# A minibinder for a sigma-70 region 2 protein

Our target came from a Rossellomorea protein containing an RNA polymerase sigma-70 region 2 domain: MIFADMESIMRKIYKYCLSLTKSACQAEDLVQETMLKAYNVKSCEPGRILTISFLYTTAKNLFIDEKRRRVTGSVLKCKLLISQRKG

Our starting binder had 93 residues: DEVITFSYEDLKQLMMMRFNRKKNRWVRKFIRKVEKKFSPKRARKIEKRLDRLVRRFERQLKEIAQSDLPAQEKEEQMNHAFSEFKSQMGKLV

Structure prediction before any mutation:
Amino acid sequence: MIFADMESIMRKIYKYCLSLTKSACQAEDLVQETMLKAYNVKSCEPGRILTISFLYTTAKNLFIDEKRRRVTGSVLKCKLLISQRKG
Amino acid sequence: DEVITFSYEDLKQLMMMRFNRKKNRWVRKFIRKVEKKFSPKRARKIEKRLDRLVRRFERQLKEIAQSDLPAQEKEEQMNHAFSEFKSQMGKLV
């Protein structure tokens, strides 16, 4: 078994997240949310063995969920912009 | 396939990174609005007050991260501190 430090793991995941999001800022957010979700899984299931493959799957699932939220969020952003115009 | 383990220091780093990014996004949006709406002199006054709030929030994050609380409770307290920060930021104008 090989244990990687968190910075090295985040760099590997970042390249994948960048390919998904096409945005450095969004990729950084996705990496951080992926690592936090993995931490929560390990905390809830301490005996569970997590691998870097789990992180890639987690990042992809979070990205898909964020795409759904962005579609809904675009509607909310339009409502917010309309409200701001009314002043 | 590399096995992943998490240390207590890893958790602190992840939480600090998450909330610092949220803070930076909100501060940037706020500064843009202030500089657009107010004169440079008035905007600078507001930004000085904002800097004090930012430093206070950063201190709160460090204290929560360094506490012995479970990860879930730390996240809840950091969310609450962030909500208070946003509220106080809004009162600057």

The site offered a hydrophobic patch around target M35, L36 and Y39, an accessible backbone at target L50 to I52, and an acidic pair, target E28 and D29. The binder covered these with its opening loop and first helix.

Every structure and effect here was predicted by a model, and none was verified by experiment. Each variant was made from the best design so far, the parent sequence, and replacements were always in the binder.

## The opening loop and the hydrophobic patch

We began with E to L at position 2 and F to M at position 6. Binder E2 had a salt bridge to target K12 and a backbone hydrogen bond to target I52, while binder F6 lay against target M35, A38, Y39 and K42. Relative to the parent sequence, the pair seemed to disfavor predicted complex formation. No reliable placement emerged, though losing the salt bridge may have contributed.

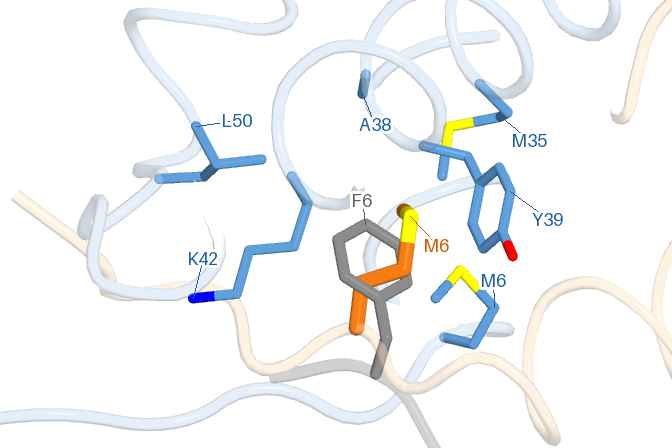
F to M at position 6 near target M35, A38 and Y39, with the old side chain gray, the new one orange and target residues blue. Only one of the repeated predictions is pictured each time, with dashes for its possible hydrogen bonds; the text goes by what most predictions agree on, which may be fewer bonds.

Next came F to L at position 6, S to T at 7, Q to E at 13 and L to G at 14. Binder F6 sat on the patch, S7 grazed target Y39, and Q13 and L14 met target M6, with L14 also reaching target M35 and L36. On this prediction, binding would be weaker. The pose was uncertain, but glycine plausibly cost both packing and helix stability.

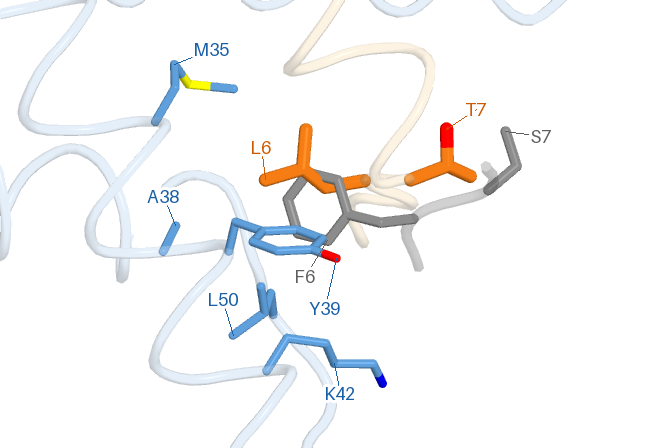
F to L at position 6 and S to T at 7, near target M35 and Y39.

Then we had F to Y at position 6, on the patch, and R to P at 18, which had rested on target L36. So here was the deal: this variant was predicted to bind worse. It found no dependable pose, and helix-breaking proline was a natural suspect.

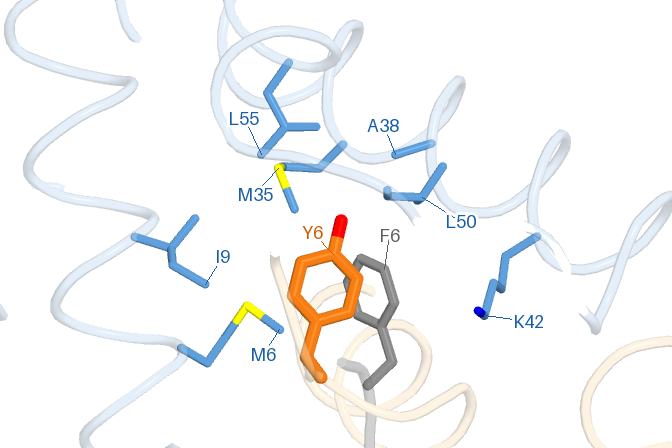
F to Y at position 6, near target M35, A38 and K42.

Another variant combined D to L at position 1, L to W at 11, and R to I at both 18 and 21. Binder D1 had hydrogen-bonded to target T51 and S53, L11 touched target Y39, R18 touched target L36, and R21 bridged to the acidic pair. Per the model, affinity probably fell. The new contacts were unresolved, but hydrophobic side chains could not have supplied those polar bonds.

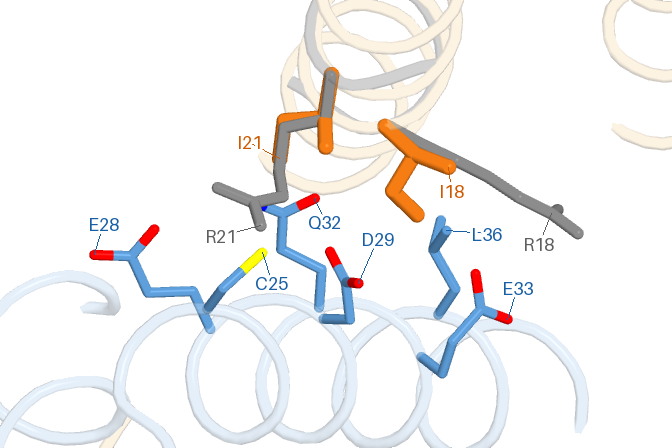
R to I at positions 18 and 21, overlaid on the earlier pose near target E28, D29 and L36.

F to M at position 6 returned, now with L to F at 11; both old residues had touched target Y39. Relative to the parent sequence, this seemed to favor complex formation in the model, and it became the new parent. Binder M6 held target M35, A38 and Y39, F11 spanned target L36 and Y39, and M15 gained target L36. Broader coverage of the patch likely helped, though neither replacement was tested alone.

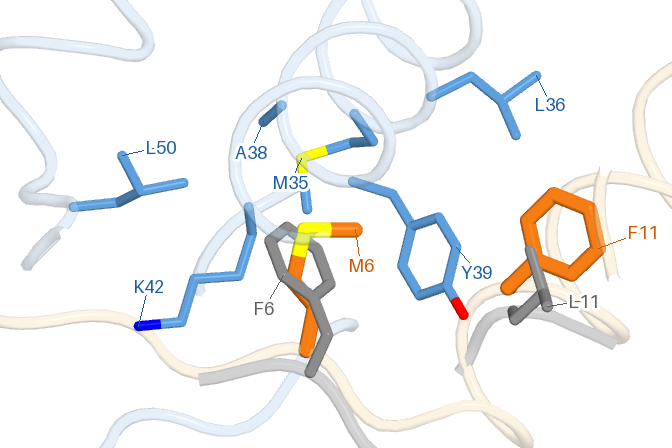
F to M at position 6 and L to F at 11, near target M35, L36 and Y39.

## The backbone pairing and the outer surface

We moved to I to V at position 4, M to I at 17 and K to R at 37. Binder I4 had nestled among target I9, L50, I52 and L55, M17 touched target Q32, and K37 had no steady partner. The prediction was for weaker binding. Binder V4 kept its backbone bond but traded target I52 for T51, I17 kept target Q32, and Q13 and L14 lost target M6. Perhaps the smaller valine filled its pocket less well.

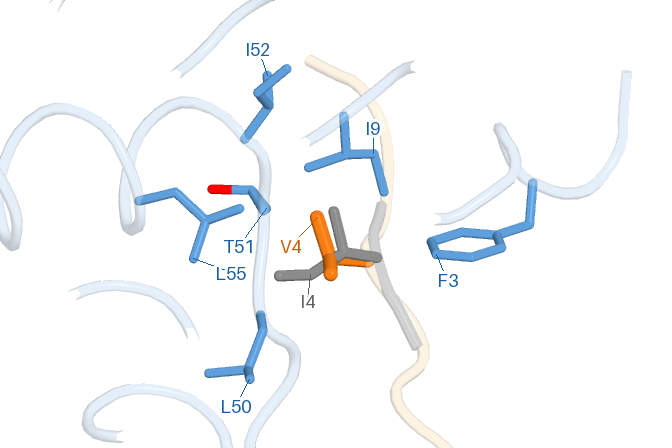
I to V at position 4, among target I9, L50, I52 and L55.

What about K to E at position 29 and G to L at 90, neither in lasting contact with the target? This variant was expected to bind about the same, so the parent sequence stayed. The new residues made no steady contacts either, which probably explained it.

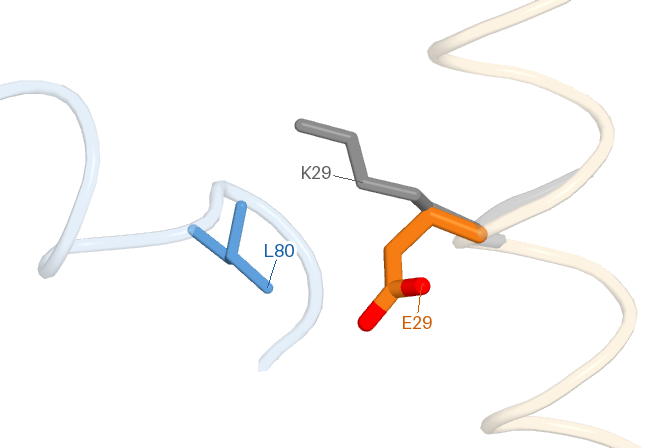
K to E at position 29, with target L80 and the old binder overlaid on the new pose.

Next were D to T at position 1, E to D at 2, V to A at 3 and R to N at 25. Binder D1 had bonded to target T51 and S53, V3 touched target M1 and I49, and E2 and R25 bridged to target K12 and D29, respectively. Per the model, affinity probably dropped sharply. No trustworthy pose remained; shorter side chains may have loosened both ends of the interface.

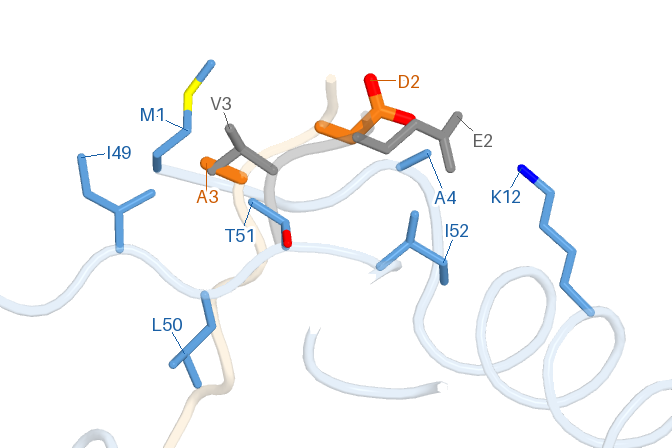
E to D at position 2 and V to A at 3, near target M1, K12 and I49.

## The patch and the acidic pair

We then saw M to W at position 6 and R to K at 21. Binder M6 had covered target M35, A38 and Y39, while R21 engaged the acidic pair and the backbone of target C25. Against the parent sequence, modelled complex formation seemed strongly disfavored. With no settled pose, we could only guess that tryptophan was too bulky or that lysine missed arginine's hydrogen bonds.

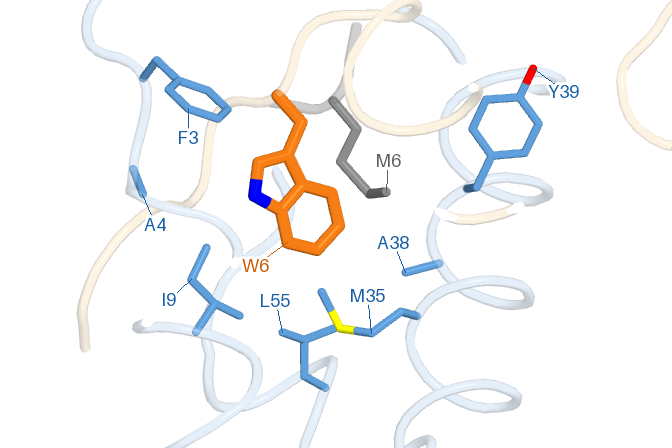
M to W at position 6, near target M35, A38 and Y39.

The following variant carried M to L at position 6, Y to L at 8 and M to A at 17. Binder M6 had occupied the patch, Y8 brushed target Y39, and M17 met target Q32. On this prediction, binding would weaken. Binder L6 lost target M35, A17 scarcely reached target Q32, and R21 lost its bond to target C25. Those losses apparently outweighed new packing by binder R18 and A71.

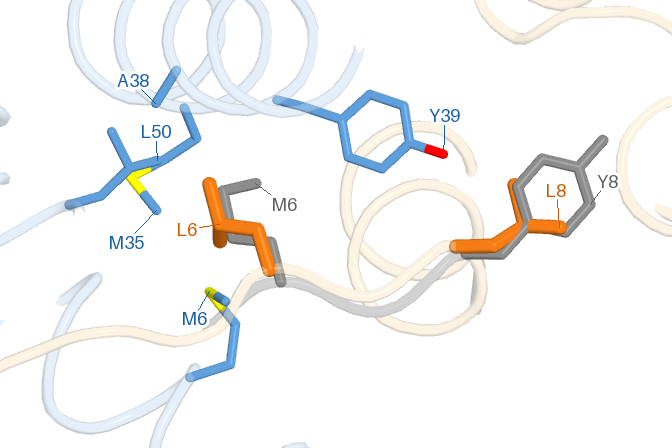
M to L at position 6 and Y to L at 8, near target M35, A38 and Y39.

Then came V to I at position 3, R to Q at 21 and A to T at 71. Binder V3 had touched target M1 and I49, R21 held the acidic pair, and A71 skimmed target Y39. Here was the computed verdict: it bound worse. Binder I3 lost target M1, T71 leaned on target Y39, and Q21 hydrogen-bonded to target Q32. That neutral bond was probably a poor exchange for the salt bridges.

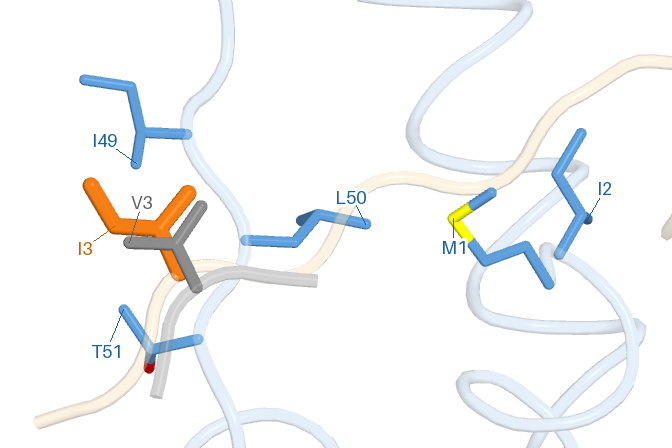
V to I at position 3, near target M1 and I49.

Another set was D to L at position 10, L to A at 14, R to K at 21 and R to L at 25. Binder D10 had touched target M6, L14 lay among target M6, M10, M35 and L36, and both arginines bridged to target D29. The model suggested much lower affinity. It could not place the binder reliably, perhaps because packing and charge pairing suffered together.

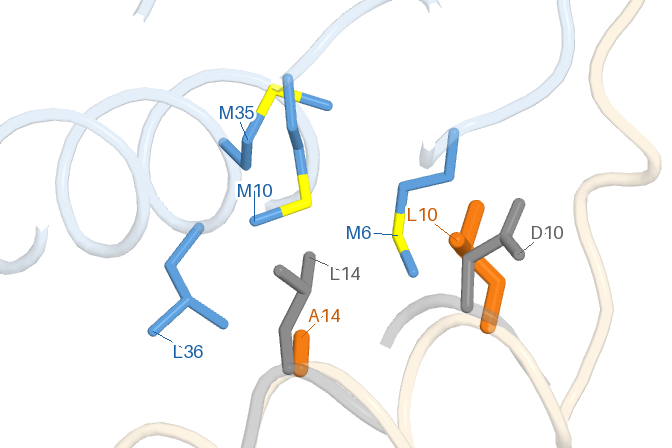
D to L at position 10 and L to A at 14, overlaid on the earlier pose near target M6, M10, M35 and L36.

Next came V to L at position 3, D to S at 10, F to L at 11 and Q to L at 13. Binder V3 had met target M1 and I49, D10 and Q13 flanked target M6, and F11 covered target L36 and Y39. Relative to the parent sequence, predicted complex formation looked far less favorable. No clear pose explained why, although losing the aromatic ring was one candidate.

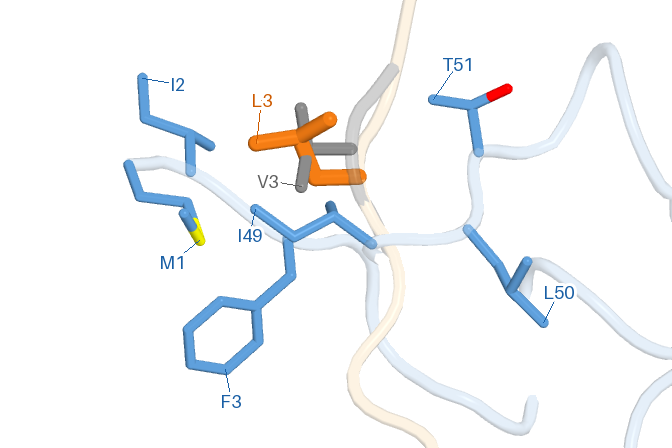
V to L at position 3, near target M1, F3 and I49.

D to E at position 10 and F to R at 11 revisited those contacts with target M6, L36 and Y39. On this prediction, binding would be much weaker. The geometry was uncertain, but a charged arginine plausibly suited the hydrophobic patch poorly.

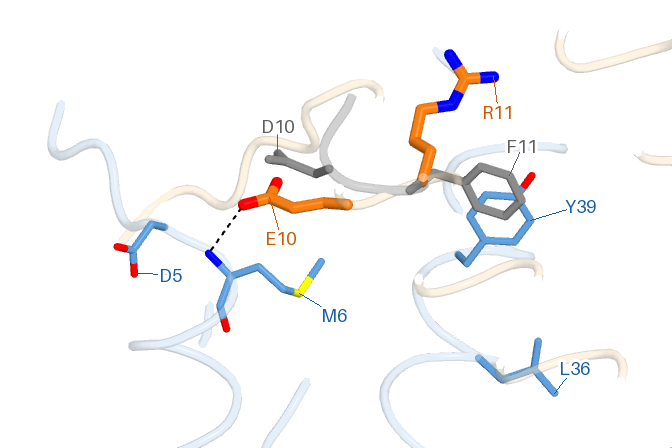
D to E at position 10 and F to R at 11, near target M6, L36 and Y39.

## The helical face and the loop's edge

We turned to R to H at position 18, K to R at 22, W to Q at 26 and E to D at 84. Only binder R18 had steady partners, target E33 and L36. So here was the deal: this variant was predicted to bind far better, and it became the parent sequence.

The pose shifted. Binder H18 settled against target M10, E28, V31 and Q32, hydrogen-bonding to the backbone of target E28. Binder R22 bridged to target E28 and bonded to target Q32. Elsewhere, binder V3 gained a backbone bond to target A4, while L14 left target M35 and L36. Compact histidine and far-reaching arginine may have allowed a closer fit, but no replacement was isolated.

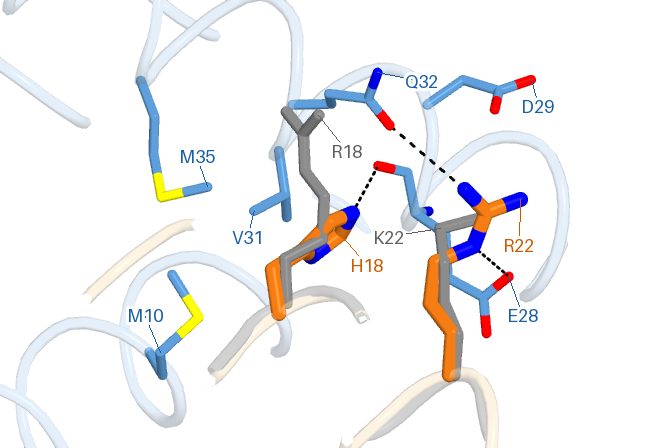
R to H at position 18 and K to R at 22, near target M10, E28 and Q32, with the old binder overlaid on the new pose.

Then we had T to D at position 5 and S to D at 83. Binder T5 had rested on target F3, and S83 had no regular contact. Per the model, affinity probably fell steeply. The pose moved again, neither aspartate held the target, and binder M6 lost target A38, Y39 and K42. A charge beside target F3 may have dislodged the loop.

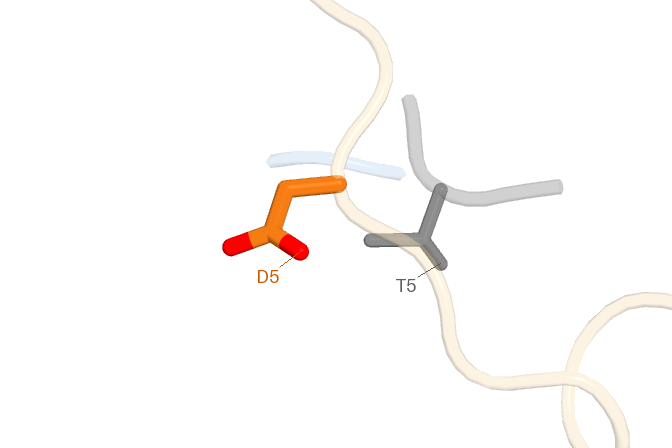
T to D at position 5, with the old binder overlaid on the new pose and no target residue close enough to draw.

Another variant brought M to I at position 17, K to I at 33 and E to S at 75. Binder M17 by now touched target M6, E7 and M10, K33 had no steady partner, and E75 lay against target Q32 and L36. Relative to the parent sequence, this seemed to favor modelled complex formation, and it was carried forward. Binder I17 kept the same partners, and S75 hydrogen-bonded to target Q32, a possible source of the gain. Isoleucine at 17 had also appeared in a losing variant, so its own contribution remained unclear.

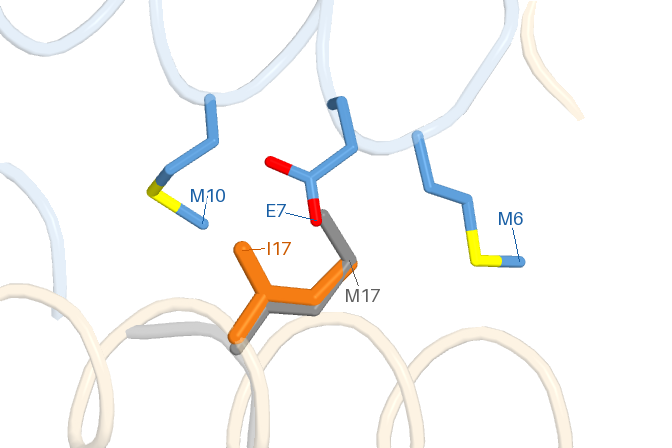
M to I at position 17, near target M6, E7 and M10.

## The whole interface

That variant was the best overall, predicted to bind far better than the start: DEVITMSYEDFKQLMMIHFNRRKNRQVRKFIRIVEKKFSPKRARKIEKRLDRLVRRFERQLKEIAQSDLPAQEKSEQMNHAFSDFKSQMGKLV

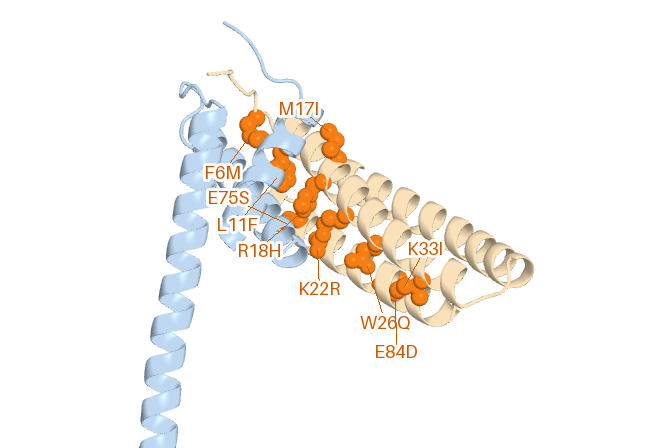
The final complex, with the target pale blue, the binder pale orange and side chains that differ from the start as orange spheres.

So what did this target want? In the binder's loop, the predictions favored D1 for hydrogen bonds, E2 for its salt bridge to target K12, and hydrophobic V3 and I4 along the paired backbones, followed by uncharged T5. On the patch around target Y39, they favored flexible methionine at position 6 together with aromatic phenylalanine at 11.

Along the helices, they favored hydrophobic residues at positions 14 and 17 against target M6 and M10, a compact hydrogen-bonding histidine at 18, arginines at 22 and 25 facing the acidic pair, and a small polar serine at 75 beside target Q32. Arginine also stayed at 21, where it ended up against target M10.

The predictions went against variants that put charge at positions 5 or 11, shortened the loop's side chains, placed glycine or proline in the first helix, or removed the arginines facing the acidic pair. Because replacements always came in groups, these preferences were firmer for combinations than for any single residue.